Side-chain replacements in a minibinder against acetaldehyde dehydrogenase

The target was acetaldehyde dehydrogenase from Aliiroseovarius, possibly a single domain of it.

Target sequence: MVEKVEKVVVTEAALTLLEEIRAEHGDVVFKISAGCCDGTGPMCFREADVMIGVNDIKLGDVDKAGIWAAPSIADLWKNSQMILDAGPGSGAGFSLDNGRTTHFLTRSRILHLDE

Starting binder sequence: GDEEAELEAMEEFISDAAQMVFMAARRLQRASRDGRRGESRRSLRRLIRRTLREMIRHAAEMRRRLRRSGRENEFADIFRIVLIFFILLLILLN

Computed backbone of the complex, before any changes:
């Protein structure tokens, strides 16, 4: 039996935070930066404000919100599952979780392809 | 490591930062139209300015490395991108 593993998955905590942000800001998109700005995790932007570069790679969807990464970052994740999580504390930088009591986190799990 | 890989990383940083500043500027412009709190807008402006400084610092370092290697013509494209973005940002923050 072959089981398909999603590249990006989301925890209950992250879904709760996403719902709160959607209630305040509407539809959102996630981007993982190439090391710029104030964060190493996913940044959350309003869909109406988002700019996706021609070379950016879509890693997947988190509850119908796309998650994108710069090429170098996408390459780093090529063998890993991304787990979008959330924890206590404010987000940072340009992300919509900046100033809230919880913020998005990424965790990783190494992907093993079943034969 | 590889000098070429480092130059590519700097270019990607500048491109990534430009995208972030553009998205933030659109958010700031919307906040201005809606009469949002001055502190929130002031905080976002500070973040944009800091990010622009980092872009300029990276661009200056790339130029120095390319000049030492006799490759300064490659910087012209990067510099053009940064200048165009800076001008667009000034228009959007107006």
């Amino acid at each position: 039996m072959v089981e398909k593993v999603e590249k990006v998955v989301v925890t209950e905590a992250a879904l709760t935070l996403l719902e709160e942000i959607r209630a305040e800001h509407g539809d959102v998109v996630f981007k993982i930066s190439a090391g710029c700005c104030d964060g190493t995790g996913p940044m959350c932007f309003r869909e109406a404000d988002v700019m996706i570069g021609v070379n950016d790679i879509k890693l997947g969807d988190v509850d119908k919100a796309g998650i994108w990464a710069a090429p170098s970052i996408a390459d780093l994740w090529k063998n890993s599952q991304m787990i979008l999580d959330a924890g206590p504390g404010s987000g940072a930088g340009f992300s919509l979780d900046n100033g809230r009591t919880t913020h998005f986190l990424t965790r990783s799990r190494i992907l093993h392809l079943d034969e | 490591g590889d000098e070429e890989a480092e130059l590519e990383a700097m270019e990607e940083f500048i491109s990534d930062a430009a995208q972030m500043v553009f998205m933030a500027a659109r958010r700031l412009q919307r906040a201005s139209r809606d009469g949002r709190r001055g502190e929130s807008r002031r905080s976002l402006r500070r973040l944009i300015r800091r990010t622009l400084r980092e872009m300029i610092r990276h661009a200056a370092e790339m130029r120095r490395r390319l000049r030492r290697s006799g490759r300064e013509n490659e910087f012209a494209d990067i510099f053009r991108i940064v200048l165009i973005f800076f001008i667009l940002l000034l228009i959007l923050l107006n």

All structures and effects on binding were computed rather than measured.

Applied to the starting binder, which was the first reference, Phe22→His was predicted to favor binding strongly. On the binder's first helix, Phe22 had touched only target Met51. Histidine kept that contact, reached target Asp49 and hydrogen-bonded to its backbone, suggesting that a polar ring suited this spot. The pose also shifted, so the gain may not have been purely local. This mutant became the reference.

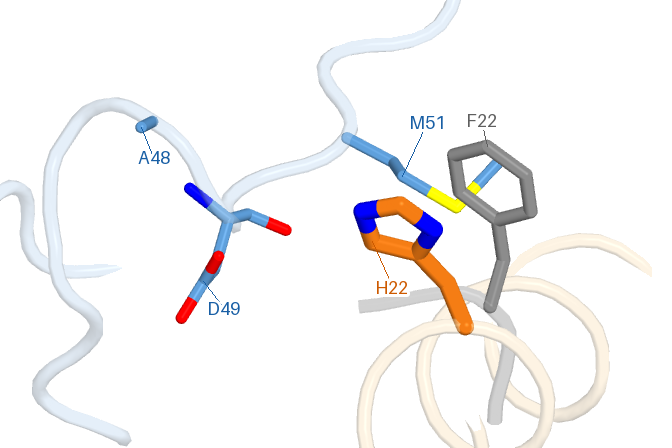
Phe22→His beside target Ala48, Asp49 and Met51, with the old side chain gray, the new one orange and target residues blue. The close-ups each come from a single predicted structure, whose polar contacts are dashed; the text counts only contacts that most of the models share.

The mutant combining Arg26→Gln and Leu47→Phe showed much weaker predicted binding. Gln26 traded a salt bridge with target Asp49 for a hydrogen bond. On the second helix, Leu47 had rested on target Gly93 and Phe94, whereas phenylalanine met only Phe94, which binder Thr51 no longer touched. Either replacement could have been responsible, and neither was kept.

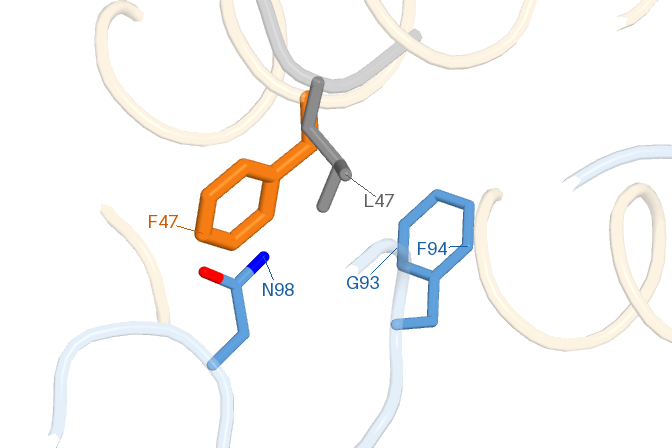
Leu47→Phe with target Gly93, Phe94 and Asn98.

The computed outcome of Glu54→Trp was a large loss of binding. Glutamate had touched target Cys37, while tryptophan spread along the loop from Gly35 to Gly39. Binder Thr51 and His58 lost their contacts with target Phe94 and Cys36, respectively, so the bulky ring may have disturbed its neighbors' fit.

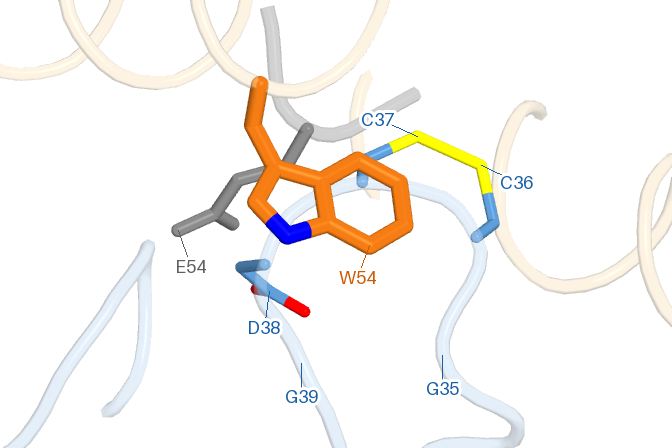
Glu54→Trp with the target loop from Gly35 to Gly39.

Together, Asp16→Tyr and Glu54→Asp were predicted to reduce affinity sharply. Asp16 had lain against target Ser33 and Ala34, hydrogen-bonding to the Ala34 backbone, but tyrosine only grazed Ser33. The shorter Asp54 had no stable contact with the target, and binder Glu12 lost its bond to the target's Ser72 backbone. The damage could not be assigned to one replacement.

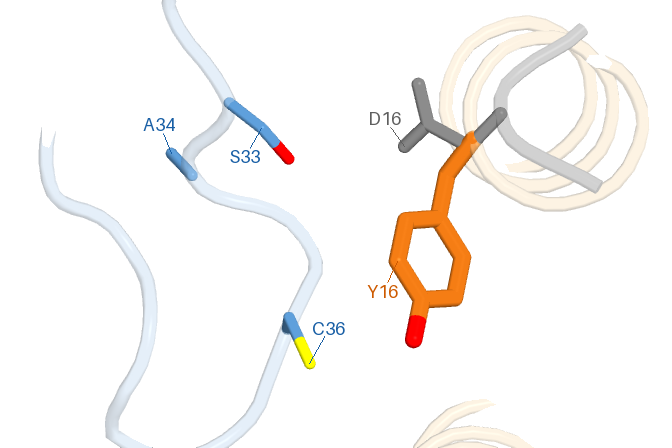
Asp16→Tyr with target Ser33, Ala34 and Cys36.

Modelled binding for Met23→Asp was far weaker than for the reference. Methionine had packed against target Phe45, Asp49 and Phe94, and with aspartate the complex could not be placed reliably. A carboxylate between aromatic rings and beside another acid was probably costly.

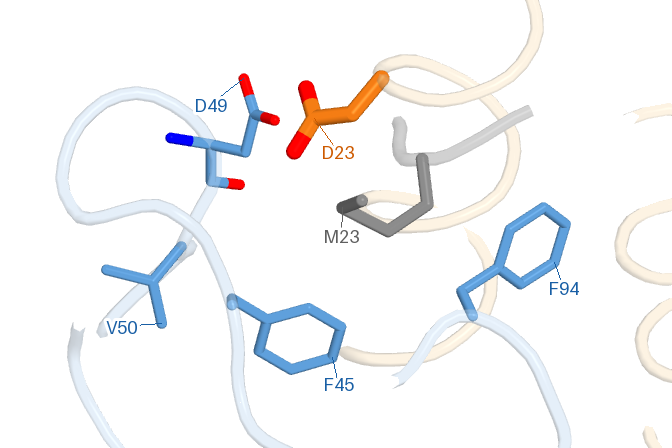
Met23→Asp, laid onto the earlier design's pose, with target Phe45, Asp49, Val50 and Phe94.

Applied together, Glu8→Gln and Ala18→Leu were predicted to favor binding. Before and after, position 8 only brushed target Pro71 and Ser72, and position 18 only brushed Met51. Elsewhere, binder Arg27 gained a hydrogen bond to the target's Phe94 backbone, and Gln19 shifted its packing from target Phe45 to Lys31. The replaced residues' own contacts did not explain the gain. Both were carried into the new reference.

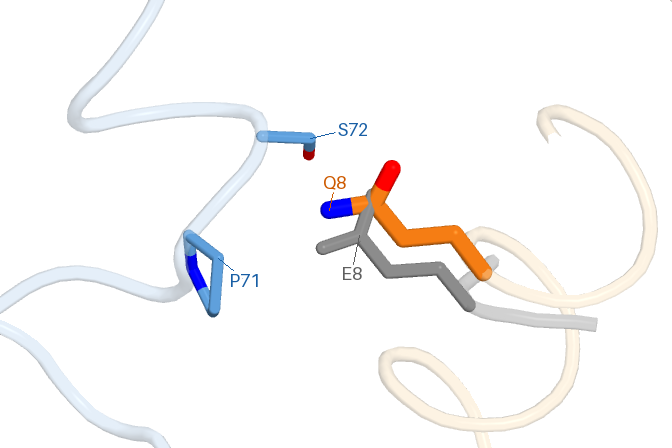
Glu8→Gln with target Pro71 and Ser72.

The Arg26→Gln mutant, this time without a second replacement, showed essentially unchanged predicted binding. Glutamine still lay against target Asp49, and the salt bridge appeared dispensable. This pointed to Leu47→Phe as the likelier cause of the earlier pair's loss, although the reference had since changed. Arg26 stayed.

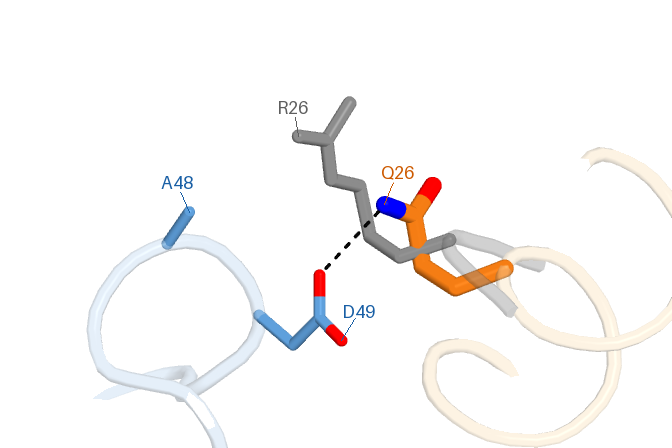
Arg26→Gln with target Ala48 and Asp49.

The predicted outcome of Glu12→Val was a large loss of binding. Glutamate had packed along target Ala70, Pro71 and Ser72, hydrogen-bonding to both the side chain and the backbone of Ser72. Valine touched target Ala34 and Ile73 instead, and this nonpolar packing apparently could not replace those bonds.

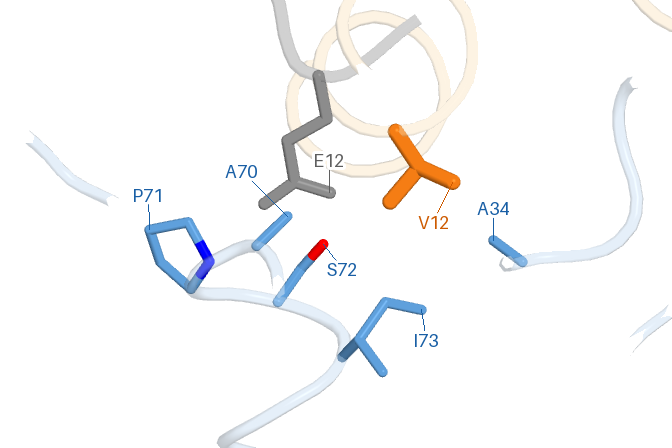
Glu12→Val with target Ala34 and Ala70 through Ile73.

In the modelled complex, Met23→Ala enhanced affinity. Alanine gave up target Asp49 but still touched Phe45 and Phe94. Binder Gln19 gained packing against target Phe45 and Val50 and a hydrogen bond to the Asp49 backbone, although some packing elsewhere was lost. A small side chain may have let the helix settle better, without the charge that aspartate had brought. This mutant became the reference.

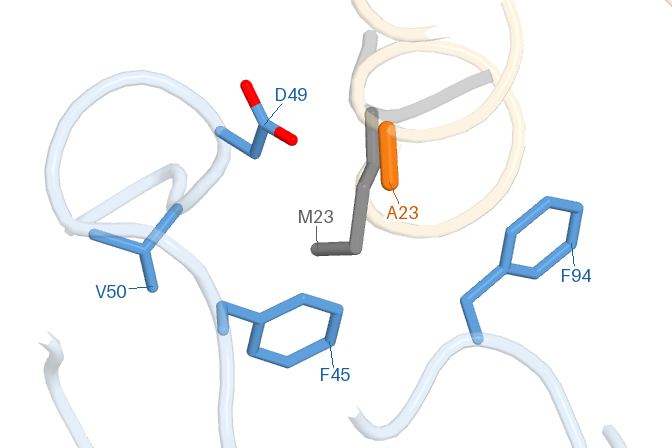
Met23→Ala with target Phe45, Asp49, Val50 and Phe94.

Predicted binding for Glu54→Met was weaker than for the reference. Methionine kept the contact with target Cys37 and removed a negative charge near Asp38, while binder His58 gained a hydrogen bond to the target's Gly35 backbone. These contacts did not account for the loss. Glutamate had now outperformed every alternative tried here, despite its acidic neighbor.

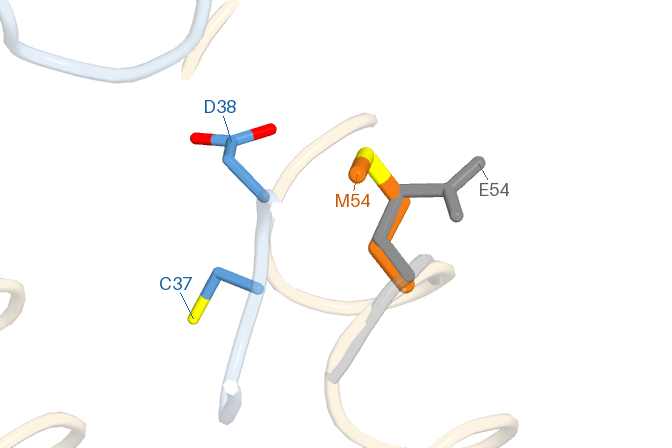
Glu54→Met with target Cys37 and Asp38.

Applied to the reference, His22→Asp was predicted to disfavor binding strongly. Histidine had packed against target Asp49 and Met51 and was by then hydrogen-bonded to the Ala48 backbone. Aspartate yielded no dependable model of the complex. Like the original phenylalanine, it could not donate a side-chain hydrogen bond, and it was probably also repelled by Asp49.

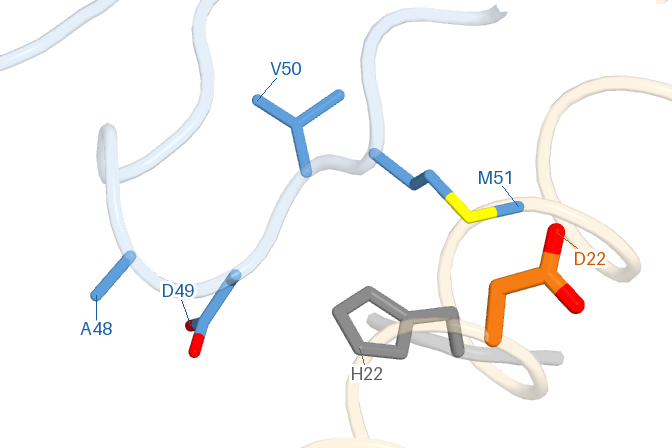
His22→Asp with target Ala48, Asp49, Val50 and Met51.

The Gln19→Asp mutant showed reduced binding in the prediction. Glutamine had hydrogen-bonded to target Lys31 and the backbones of Asp49 and Met51, while packing against Phe45, Val50 and Met51. Aspartate formed a salt bridge with Lys31 and still touched Val50, but lost the rest. The longer amide, able both to donate and to accept hydrogen bonds, seemed more useful than the ion pair.

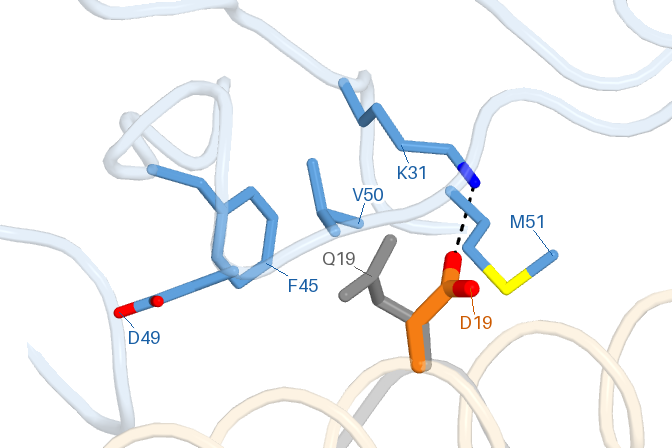
Gln19→Asp with target Lys31, Phe45, Asp49, Val50 and Met51.

The computed outcome of Phe13→Asn was a large loss of binding. The ring had covered target Gly35 and Cys36, whereas asparagine touched Ala34 and Cys36. Binder Asp16 gained a salt bridge with target Lys31 but lost its hydrogen bonds to the Gly35 and Cys36 backbones, suggesting that the ring had helped seat this loop.

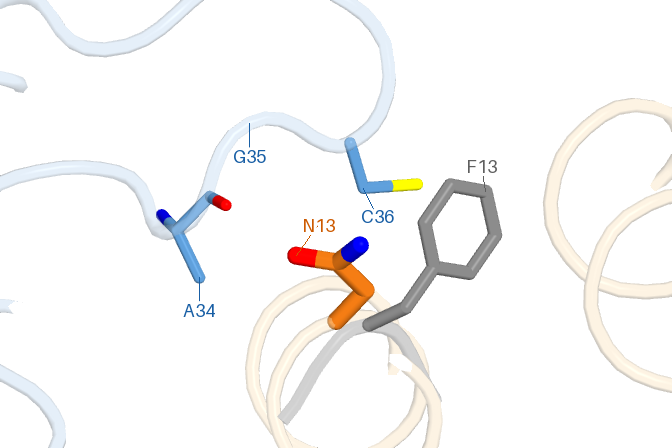
Phe13→Asn with target Ala34, Gly35 and Cys36.

For the bound complex, Leu18→Phe was predicted to be affinity-neutral. Both side chains made only glancing contact with target Met51, so the larger ring presumably had little to gain or disrupt. Leu18 was retained.

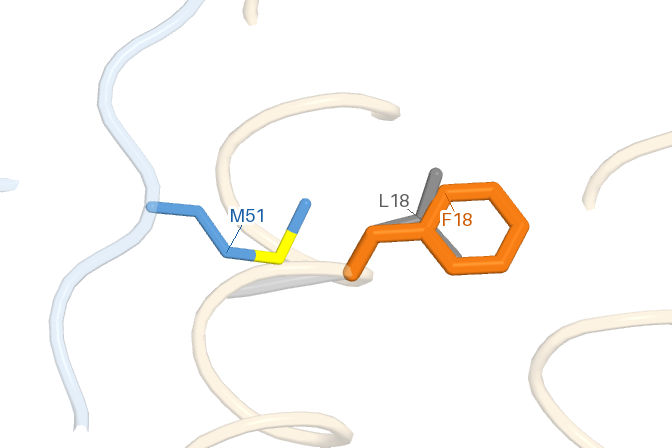
Leu18→Phe with target Met51.

With Gln8→Arg and Ala24→Gln together, modelled binding was far weaker than for the reference, and no reliable pose emerged. Gln8 had only skimmed target Pro71 and Ser72, while Ala24 had sat against Phe94. Crowding of that ring by glutamine was a plausible cause, but neither replacement was tested alone.

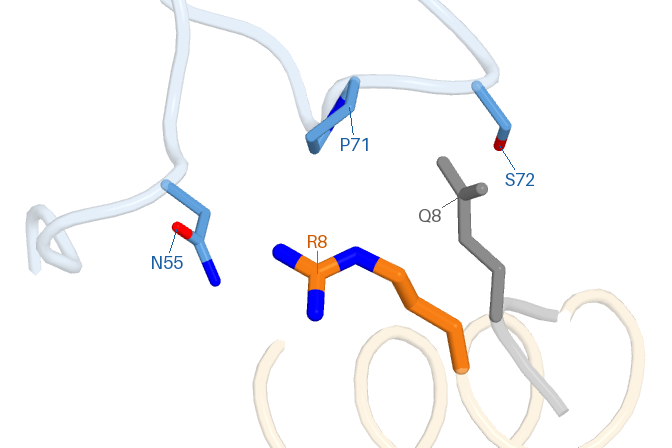
Gln8→Arg, laid onto the earlier design's pose, with target Asn55, Pro71 and Ser72.

Applied to the reference, Phe13→Met was predicted to disfavor binding strongly. Methionine kept the contacts with target Gly35 and Cys36 and added Ala34. However, binder Asp16 again lost its bond to the target's Cys36 backbone, Met20 left target Met43, and His22 lost its bond to the target's Ala48 backbone. With the asparagine result, this suggested that the flat, rigid ring mattered beyond its nonpolar character.

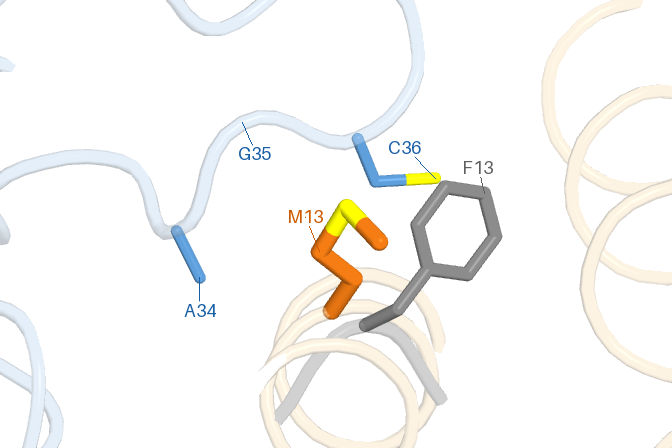
Phe13→Met with target Ala34, Gly35 and Cys36.

The best design carried Glu8→Gln, Ala18→Leu, Phe22→His and Met23→Ala. It was predicted to bind far better than the starting binder, with a confidently modelled interface.

Final binder sequence: GDEEAELQAMEEFISDALQMVHAAARRLQRASRDGRRGESRRSLRRLIRRTLREMIRHAAEMRRRLRRSGRENEFADIFRIVLIFFILLLILLN

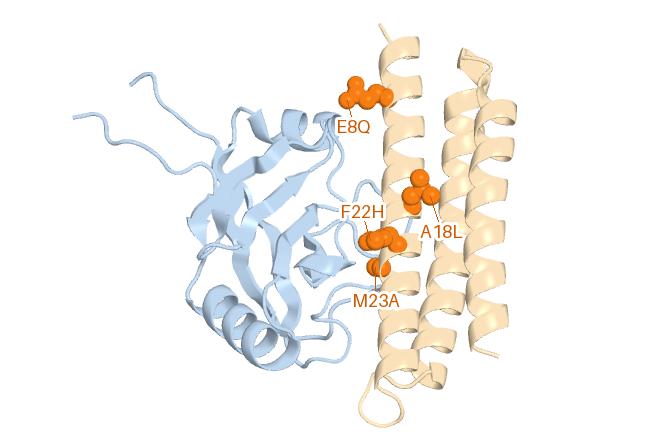
The whole final complex, with the target pale blue, the binder pale orange and side chains that differ from the start as orange spheres.

The predictions favored a first helix with a nonpolar center flanked by hydrogen-bonding side chains. Binder Met20, Ala23 and Ala24 covered target Phe45 and Phe94 between them, with position 23 best kept small and uncharged. On one side, Glu12 bonded to target Ser72, while an aromatic Phe13 and a short, polar Asp16 held the target's Ser33 to Cys36 loop. On the other, the hydrogen-bond donors Gln19 and His22 engaged the target backbone from Ala48 to Met51. On the second helix, the predictions favored keeping Leu47 against target Gly93 and Phe94, and Glu54 against Cys37.

They disfavored aspartate at binder positions 19, 22 and 23, valine at 12, asparagine or methionine at 13, and tryptophan or methionine at 54. Larger side chains at 16, 24 and 47 were suspect, though tried only in pairs. Positions 18 and 26 tolerated the single replacements tested. Added contacts or a new salt bridge did not ensure better predicted binding, particularly when existing hydrogen bonds to the target backbone were lost.